The site on this YCII-related domain-containing protein posed a problem of grip. Much of it was helix and loop rich in alanine and glycine, offering an antibody Fv mainly methyl groups and backbone, with larger hydrophobic and charged residues around the edges. All structures and outcomes here were computed, so they are forecasts of binding and not measurements.

Target: MKYMLAIFEDEANYPGGEDGEAWRAVLGKHMAFGGALAQAGVEFSGAGLHLSHSATTVRTAADGSQAVHDGPYAETKELLGGFYVIEVASLDEAIAWAKQVPHGAHGAVEVRPVLGMPG

Starting Fv: VH: QVQLVESGGGVVQPGGSLRLSCAASGFTFSDYQMHWVRQVPGKGLEWVAIINKKGSFTYYADSVQGRFTISRDNSKKTLFLRMNSLRAEDTAVYYCAKRLSRNSPLGYWGQGTLVTVSS VL: DIQMTQSPSTLSASVGDRVTITCRASQGIINYLAWYQQKPGKAPKLLIYKASNLQSGVPSRFSGSGSGTEFTLTITSLQPEDFATYYCQQFFGPTTFGQGTKVEIK

Predicted complex (target, then binder):
């Protein structure tokens, strides 16, 4: 079964943004996590995202009209920072892998089953 | 049947370099990640490095990071390990290895090639 | 890194004996554990994968059990060809091996 591991982070953890030391450190930890997945033979994909100031949001109103806004959809403290999609045998395995996902303080990883497509 | 044959081992002085090769047959080499594992004669096993099927992702044990380079040539069905700045503790039999299958450990091993680092 | 500790380091046994080897992980690894057999001058041979699955061609006298941090390899009736060194290996974090257990003739 496939599970998405969605990573939510408080961007205050990254002083200096993408040029900062904390950012480079967390990227290094993600390389190590990817190494662990690869060595376990877990099928995976994923991407880290640029910081939320780079986001663009397209909203659709009830009447079908669409607006484009700079910034992320959610204006919360913890923002989407990246994701993995992993293929493991169970939710319990997915949760165990999610506990290894690097992130800064007050970060969270949401584990959600990926919708299967009929063949 | 899967066959892995290592070569390129030998005696080298501290600080020297060697390049190990692993010739693969009996499977579609370009579909599989590959590993190097070493063993000090009469002692335990130490994982060394992994490379993904495309060669775009590599990961190393801390003990060899920065000194060893894993690479592959999919057209020649060959795995490589370039070892630089060799130390006495790098003396070992070096095995190339392949995962058994998805979500599984190393199921197929070569017979190994001996590297001796001595003055 | 996840440290793997095997016990005992050496085990003396007779043909026909029941043999158990334990392996402990320094943190939880679910069932991402393998057991290998190695004879002198040979590459390791995979016996058990994902803690309890018997590899094809491995005799049924071999079995594995455990999850989390503690794992056991059992040989229910030791045969002459089973005198070898046995290694556990975790593949949940960066791969590490136990130090080995040598099974010797008593």
């Amino acid at each position: 079964m496939k599970y998405m591991l969605a990573i939510f982070e408080d961007e205050a953890n990254y002083p200096g943004g993408e040029d900062g030391e904390a950012w480079r450190a967390v990227l290094g930890k993600h390389m190590a996590f990817g190494g662990a997945l690869a060595q376990a033979g877990v099928e995976f994909s994923g991407a880290g995202l640029h910081l939320s100031h780079s986001a663009t949001t397209v909203r659709t109103a009830a009447d079908g009209s669409q607006a484009v806004h700079d910034g992320p959809y959610a204006e919360t403290k913890e923002l989407l920072g990246g994701f993995y999609v992993i293929e493991v045998a169970s939710l319990d395995e997915a949760i165990a892998w999610a506990k290894q996902v690097p992130h800064g303080a007050h970060g969270a990883v949401e584990v959600r089953p990926v919708l299967g497509m009929p063949g | 049947q899967v066959q892995l044959v290592e070569s390129g081992g030998g005696v080298v002085q501290p600080g020297g370099s060697l390049r190990l090769s692993c010739a693969a047959s009996g499977f579609t080499f370009s579909d599989y990640q590959m590993h190097w594992v070493r063993q000090v004669p009469g002692k335990g096993l130490e994982w060394v490095a992994i490379i993904n099927k495309k060669g775009s992702f590599t990961y190393y044990a801390d003990s060899v990071q920065g000194r060893f380079t894993i690479s592959r040539d999919n057209s020649k069905k060959t795995l490589f390990l370039r070892m630089n700045s060799l130390r006495a503790e790098d003396t070992a039999v070096y095995y190339c290895a392949k995962r058994l299958s998805r979500n599984s450990p190393l199921g197929y091993w070569g017979q190994g090639t001996l590297v001796t680092v001595s003055s | 890194d996840i440290q793997m500790t095997q016990s005992p380091s050496t085990l003396s046994a007779s043909v026909g004996d029941r043999v158990t080897i334990t392996c402990r992980a320094s943190q939880g690894i679910i069932n991402y554990l393998a057991w290998y057999q190695q004879k002198p001058g040979k590459a390791p041979k995979l016996l058990i994968y994902k803690a309890s699955n018997l590899q094809s061609g491995v005799p049924s006298r071999f079995s594995g059990s455990g999850s989390g941090t503690e794992f056991t390899l059992t040989i229910t009736s030791l045969q002459p060809e089973d005198f070898a060194t046995y290694y556990c290996q975790q593949f949940f974090g960066p791969t590490t091996f136990g130090q080995g257990t040598k099974v010797e003739i008593k």

Residues are numbered sequentially along each chain, and those marked heavy or light belong to the antibody. Every variant was made from the parent, the best design up to that point.

With tyrosine in place of heavy Asn103, predicted affinity fell below the parent's. The asparagine, in CDR-H3, had made a backbone-to-backbone hydrogen bond with target Gly41. The variant could not be placed reliably, leaving the cause unclear.

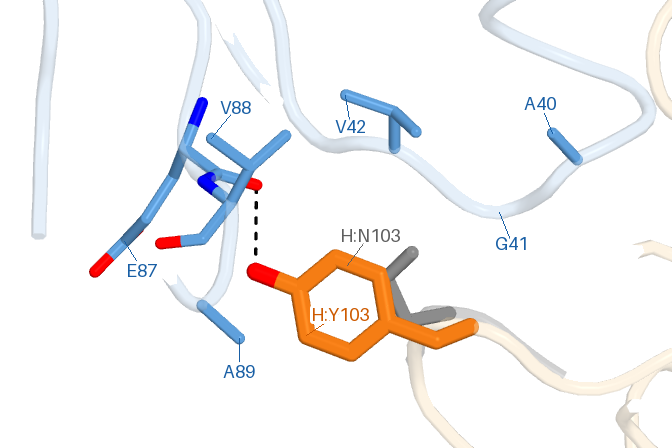
Tyrosine in place of heavy Asn103 near target Gly41 and Val42, with the old side chain gray, the new one orange and target residues blue. Dashes in these pictures mark polar contacts in a single prediction; the discussion ignores those that don't recur across predictions.

The variant with leucine in place of light Phe92 underperformed the parent in modelled binding. This CDR-L3 ring had rested on target Ala96, Trp97 and Gln100, and no dependable arrangement emerged with leucine.

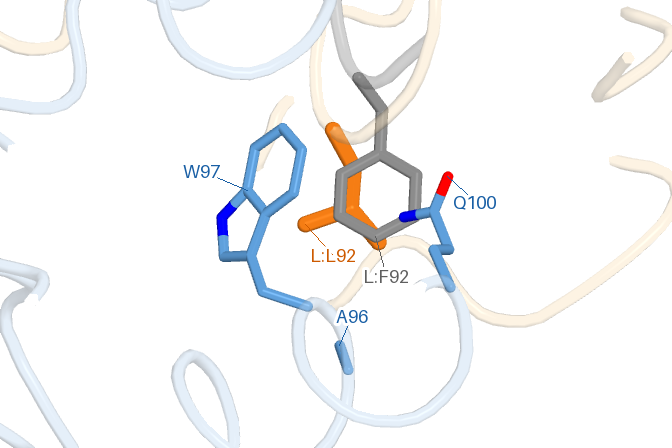
Leucine in place of light Phe92, with target Ala96, Trp97 and Gln100.

Serine in place of heavy Asn103 reduced predicted binding and left the pose uncertain. Serine has the same backbone groups to offer target Gly41, so that hydrogen bond did not explain the result.

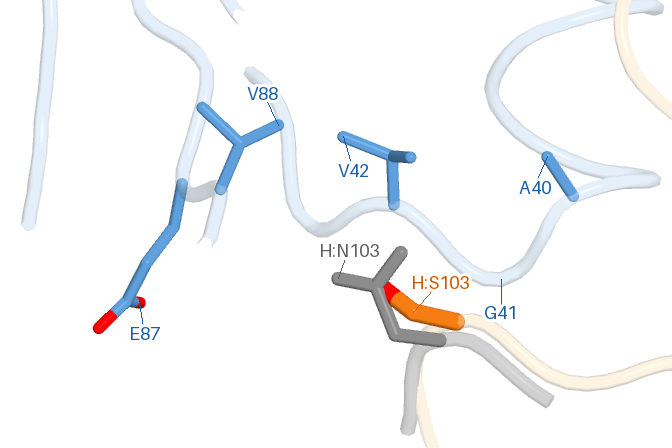
Serine in place of heavy Asn103, near target Ala40, Gly41 and Val42.

Tyrosine in place of heavy Arg99, with glutamine in place of heavy Arg102, made computed binding little different, and the parent was kept. The first arginine had lain against target Gly41, and the second had formed salt bridges with target Glu43 and Glu87. Those ion pairs perhaps contributed little, though the variant's pose was unresolved.

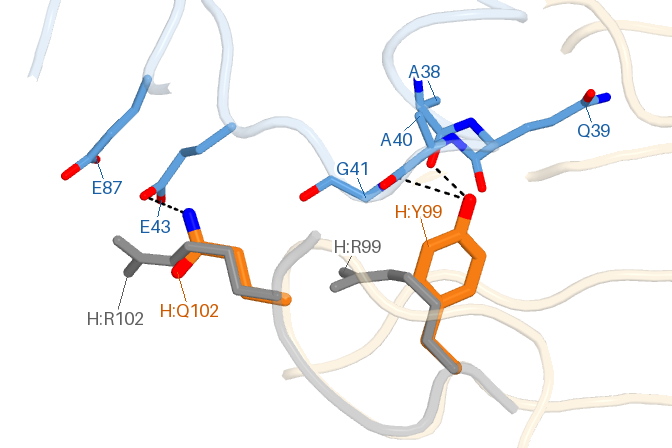
Tyrosine in place of heavy Arg99 and glutamine in place of heavy Arg102, near target Gly41, Glu43 and Glu87.

With leucines in place of both light Phe91 and light Phe92, predicted affinity rose, and this became the parent. Light Leu91 still met target Ala40, while light Leu92 kept target Ala96 and Trp97 but not Gln100. Light Ile30 and Tyr32 gained packing on target Asp92 and Glu93, respectively, although hydrogen bonds from heavy Asn103 and light Thr95 disappeared. Since light Leu92 alone had done worse, its value evidently depended on its neighbour; perhaps two smaller side chains let the loop settle better.

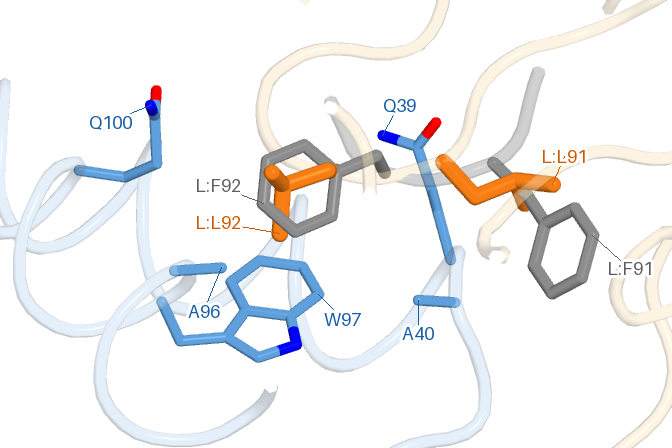
Leucines in place of light Phe91 and Phe92, with target Ala40, Ala96 and Trp97.

The variant with tyrosine in place of heavy Phe57 and phenylalanine in place of heavy Tyr59 trailed the parent in modelled binding. These CDR-H2 rings had covered target Met31 and target Ala32 and Gly35, respectively. The change merely moved a hydroxyl between them, but without a trustworthy pose neither substitution could be blamed.

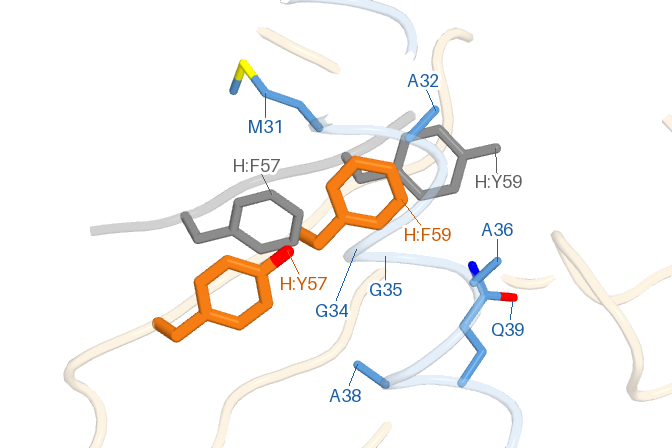
Tyrosine in place of heavy Phe57 and phenylalanine in place of heavy Tyr59, along target Met31, Ala32 and Gly35.

Leucine in place of heavy Ile50, with lysine in place of heavy Tyr59, sharply reduced predicted binding. The isoleucine had touched target Ala38, and the tyrosine target Ala32 and Gly35. No convincing complex emerged. Altered branching could have spoiled the packing, or the lysine could have been repelled by target Lys29.

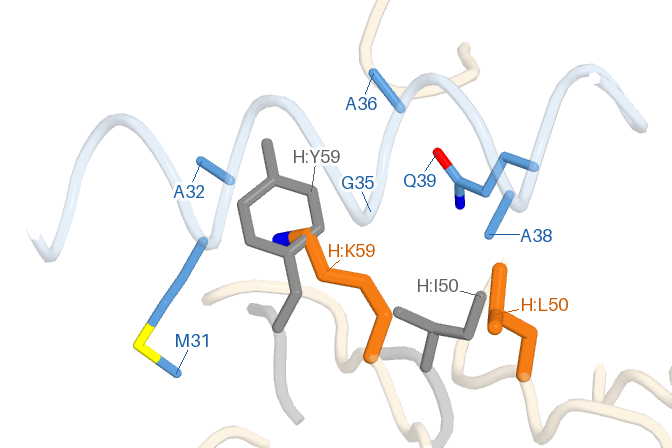
Leucine in place of heavy Ile50 and lysine in place of heavy Tyr59, near target Ala32, Gly35 and Ala38.

Leucine in place of heavy Phe57, with tyrosine in place of heavy Asn103, made computed binding stronger, and both were carried forward. The pose shifted. Heavy Leu57 reached target Leu27 as well as Met31. Where the asparagine had only grazed target Gly41, the tyrosine spread across Ala38, Gly41, Val42, Glu43 and Phe44, a good use of a flat ring on an open loop. Heavy Gln33 and Ile50 also engaged target Met31, while heavy Arg102 left target Glu43. The same tyrosine had hurt the starting design, so its fit presumably depended on heavy Leu57, the light-chain leucines, or both.

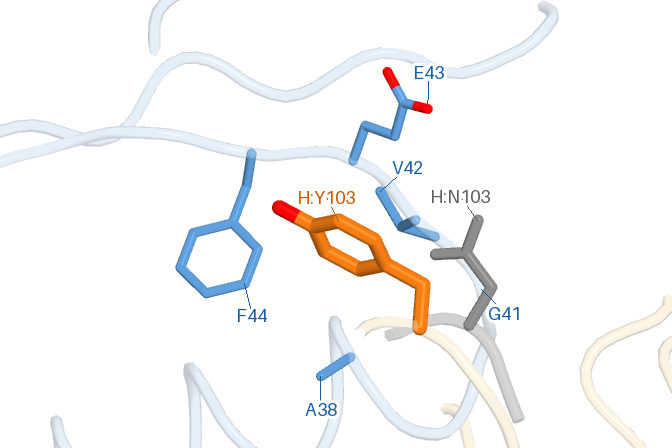
Tyrosine in place of heavy Asn103, with target Ala38 and Gly41 to Phe44, the old binder laid onto the new pose.

With proline in place of heavy Leu57, predicted affinity decreased. Proline held no lasting contact where leucine had met target Leu27 and Met31, and heavy Gln33 lost its hydrogen bond to the Met31 backbone. Proline probably lacked the reach, and may also have distorted the loop.

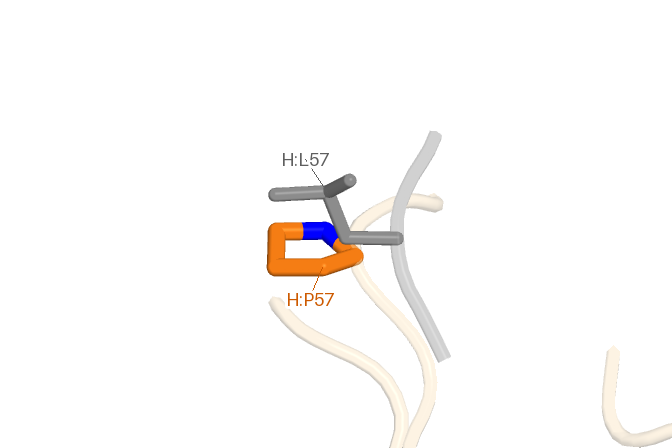
Proline in place of heavy Leu57, the old binder laid onto the new pose, with no target residue close enough to draw.

The variant with tyrosine in place of light Leu91 fell far behind the parent in modelled binding and had no reliable pose. The leucine had nestled against target Gln39 and Ala40. Together with the earlier replacement of phenylalanine here, this suggested little room for a ring.

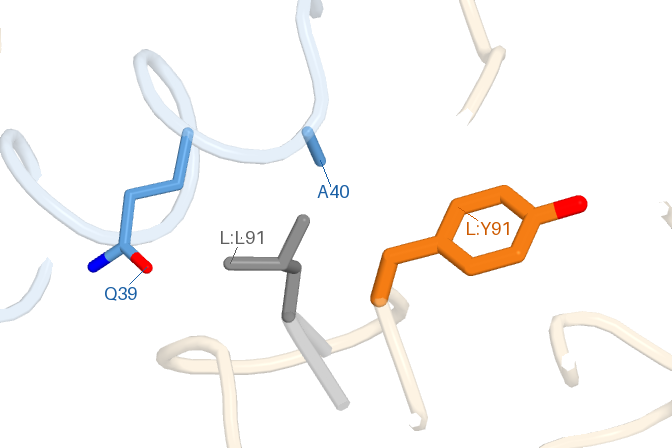
Tyrosine in place of light Leu91, beside target Gln39 and Ala40.

Aspartate in place of heavy Tyr59 boosted predicted binding, giving a new parent. In the shifted pose the tyrosine had lain on target Gly28, Lys29 and Ala32. Aspartate kept the latter two and formed a salt bridge with Lys29, the likely source of the gain. Heavy Ile50 picked up target Ala32, while heavy Gln33 let go of Met31.

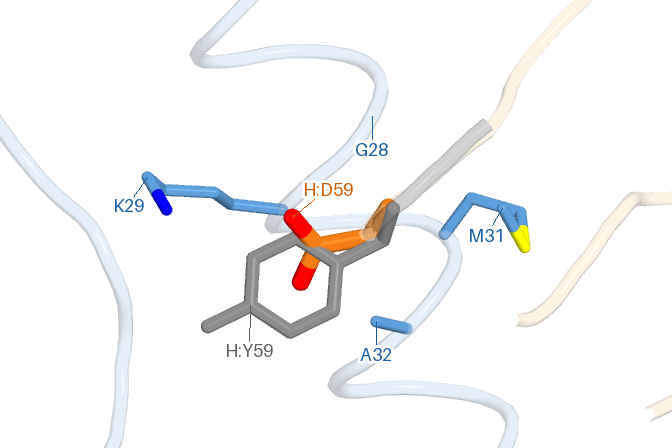
Aspartate in place of heavy Tyr59, with target Gly28, Lys29, Met31 and Ala32.

Methionine in place of heavy Tyr103, with glutamine in place of light Leu92, made computed binding much weaker. This removed the ring lying along the target loop and put a polar amide where leucine had met target Ala96 and Trp97. Either could have been costly, and the pose was too uncertain to separate them.

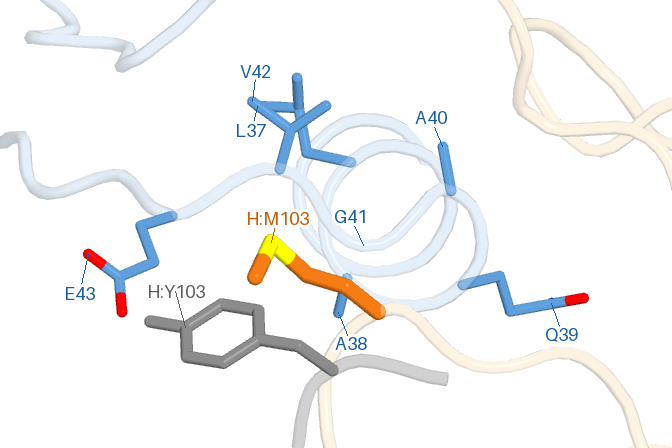
Methionine in place of heavy Tyr103, near target Ala38 to Glu43, the variant laid onto the earlier pose.

With proline in place of light Tyr32, predicted affinity dropped steeply, and no credible pose remained. This CDR-L1 tyrosine had packed against target Ala40, Val42 and Trp97 while hydrogen bonding to Glu93 and Trp97. Proline had neither its reach nor its hydroxyl.

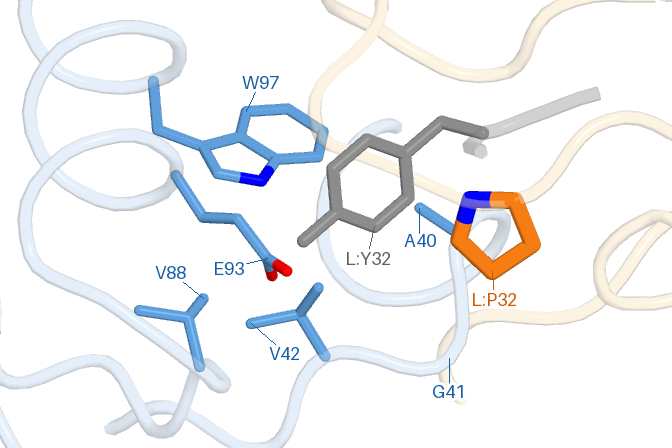
Proline in place of light Tyr32, near target Ala40, Val42, Glu93 and Trp97, the variant laid onto the earlier pose.

The variant with arginine in place of heavy Pro105 greatly underperformed the parent in modelled binding and could not be positioned with confidence. The proline had only brushed target Gln39, so lost contact was a poor explanation. It may have shaped CDR-H3, or the long charged side chain may not have fitted.

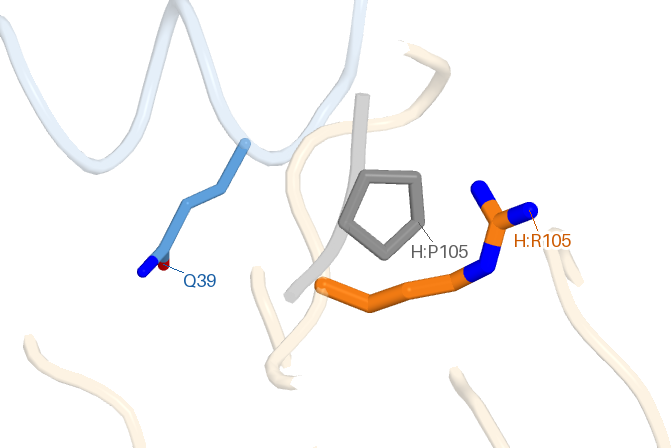
Arginine in place of heavy Pro105, beside target Gln39.

Leucine in place of light Tyr32 cut predicted binding severely, again without a settled pose. Leucine offered hydrophobic surface without proline's backbone constraint, so the site around target Glu93 and Trp97 apparently needed the ring, the hydroxyl, or both.

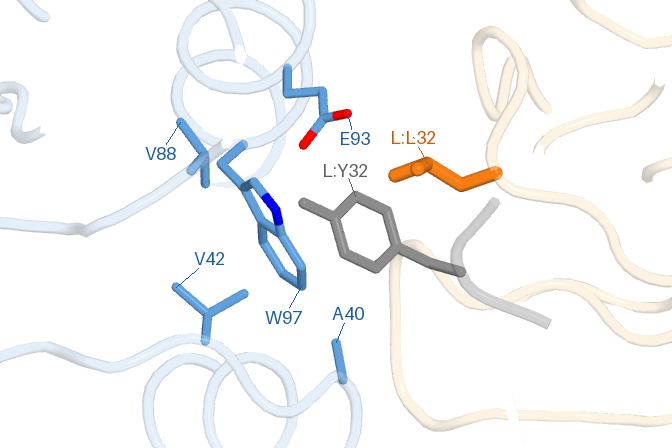
Leucine in place of light Tyr32, with target Ala40, Val42, Glu93 and Trp97.

Lysine in place of heavy Arg102 made computed binding stronger and was retained. Both side chains only skimmed target Ala38, so local contacts did not account for the gain. Elsewhere, light Leu92 came to rest on target Gln100.

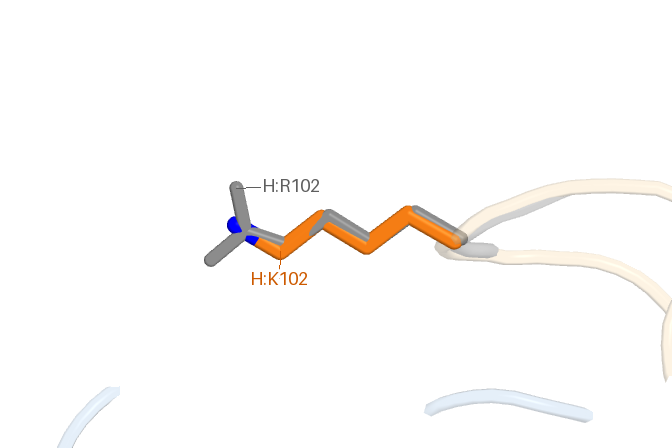
Lysine in place of heavy Arg102, with no target residue close enough to draw.

With alanine in place of heavy Ser56 and phenylalanine in place of heavy Ser104, predicted affinity decreased. A backbone hydrogen bond from heavy Ser56 to target Arg24 dwindled to a faint touch, while heavy Phe104 kept the main-chain bond to target Ala38 but added no packing. The lost bond was a plausible cause, though neither substitution was tried alone.

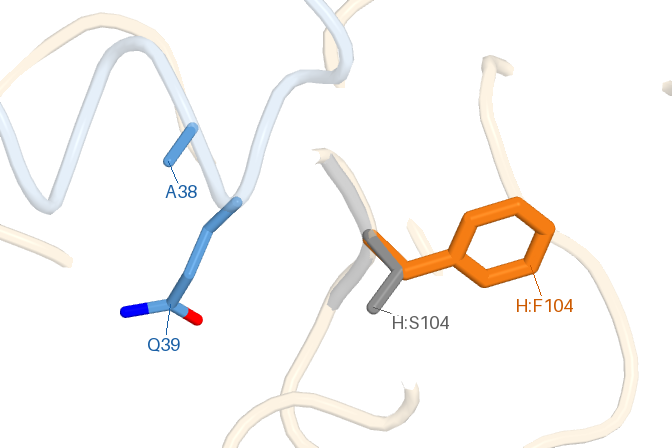
Phenylalanine in place of heavy Ser104, with target Ala38 and Gln39.

The best design overall carried heavy Leu57, Asp59, Lys102 and Tyr103 with light Leu91 and Leu92. Its interface was modelled with confidence, and its predicted binding far exceeded that of the start.

Final Fv: VH: QVQLVESGGGVVQPGGSLRLSCAASGFTFSDYQMHWVRQVPGKGLEWVAIINKKGSLTDYADSVQGRFTISRDNSKKTLFLRMNSLRAEDTAVYYCAKRLSKYSPLGYWGQGTLVTVSS VL: DIQMTQSPSTLSASVGDRVTITCRASQGIINYLAWYQQKPGKAPKLLIYKASNLQSGVPSRFSGSGSGTEFTLTITSLQPEDFATYYCQQLLGPTTFGQGTKVEIK

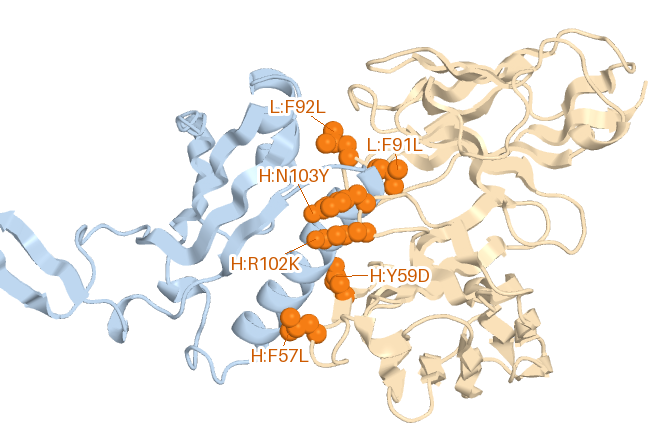
The final complex, target pale blue and binder pale orange, with side chains that differ from the start as orange spheres.

Taken together, the predictions favored close packing with a few well-placed polar groups. On the heavy chain, that meant leucine at 57 against target Leu27 and Met31, an acid at 59 facing target Lys29, and tyrosine at 103 along target Gly41 to Phe44, with backbone bonds from Ser56 and Ser104 to target Arg24 and Ala38. On the light chain, they favored tyrosine at 32 against target Glu93 and Trp97, and leucines together at 91 and 92, spanning target Gln39, Ala40, Ala96 and Trp97. They argued against proline at heavy 57, arginine at heavy 105, tyrosine at light 91 and giving up light Tyr32. Heavy Tyr103 and light Leu92 were favored only alongside other substitutions, so neither should be expected to help in isolation.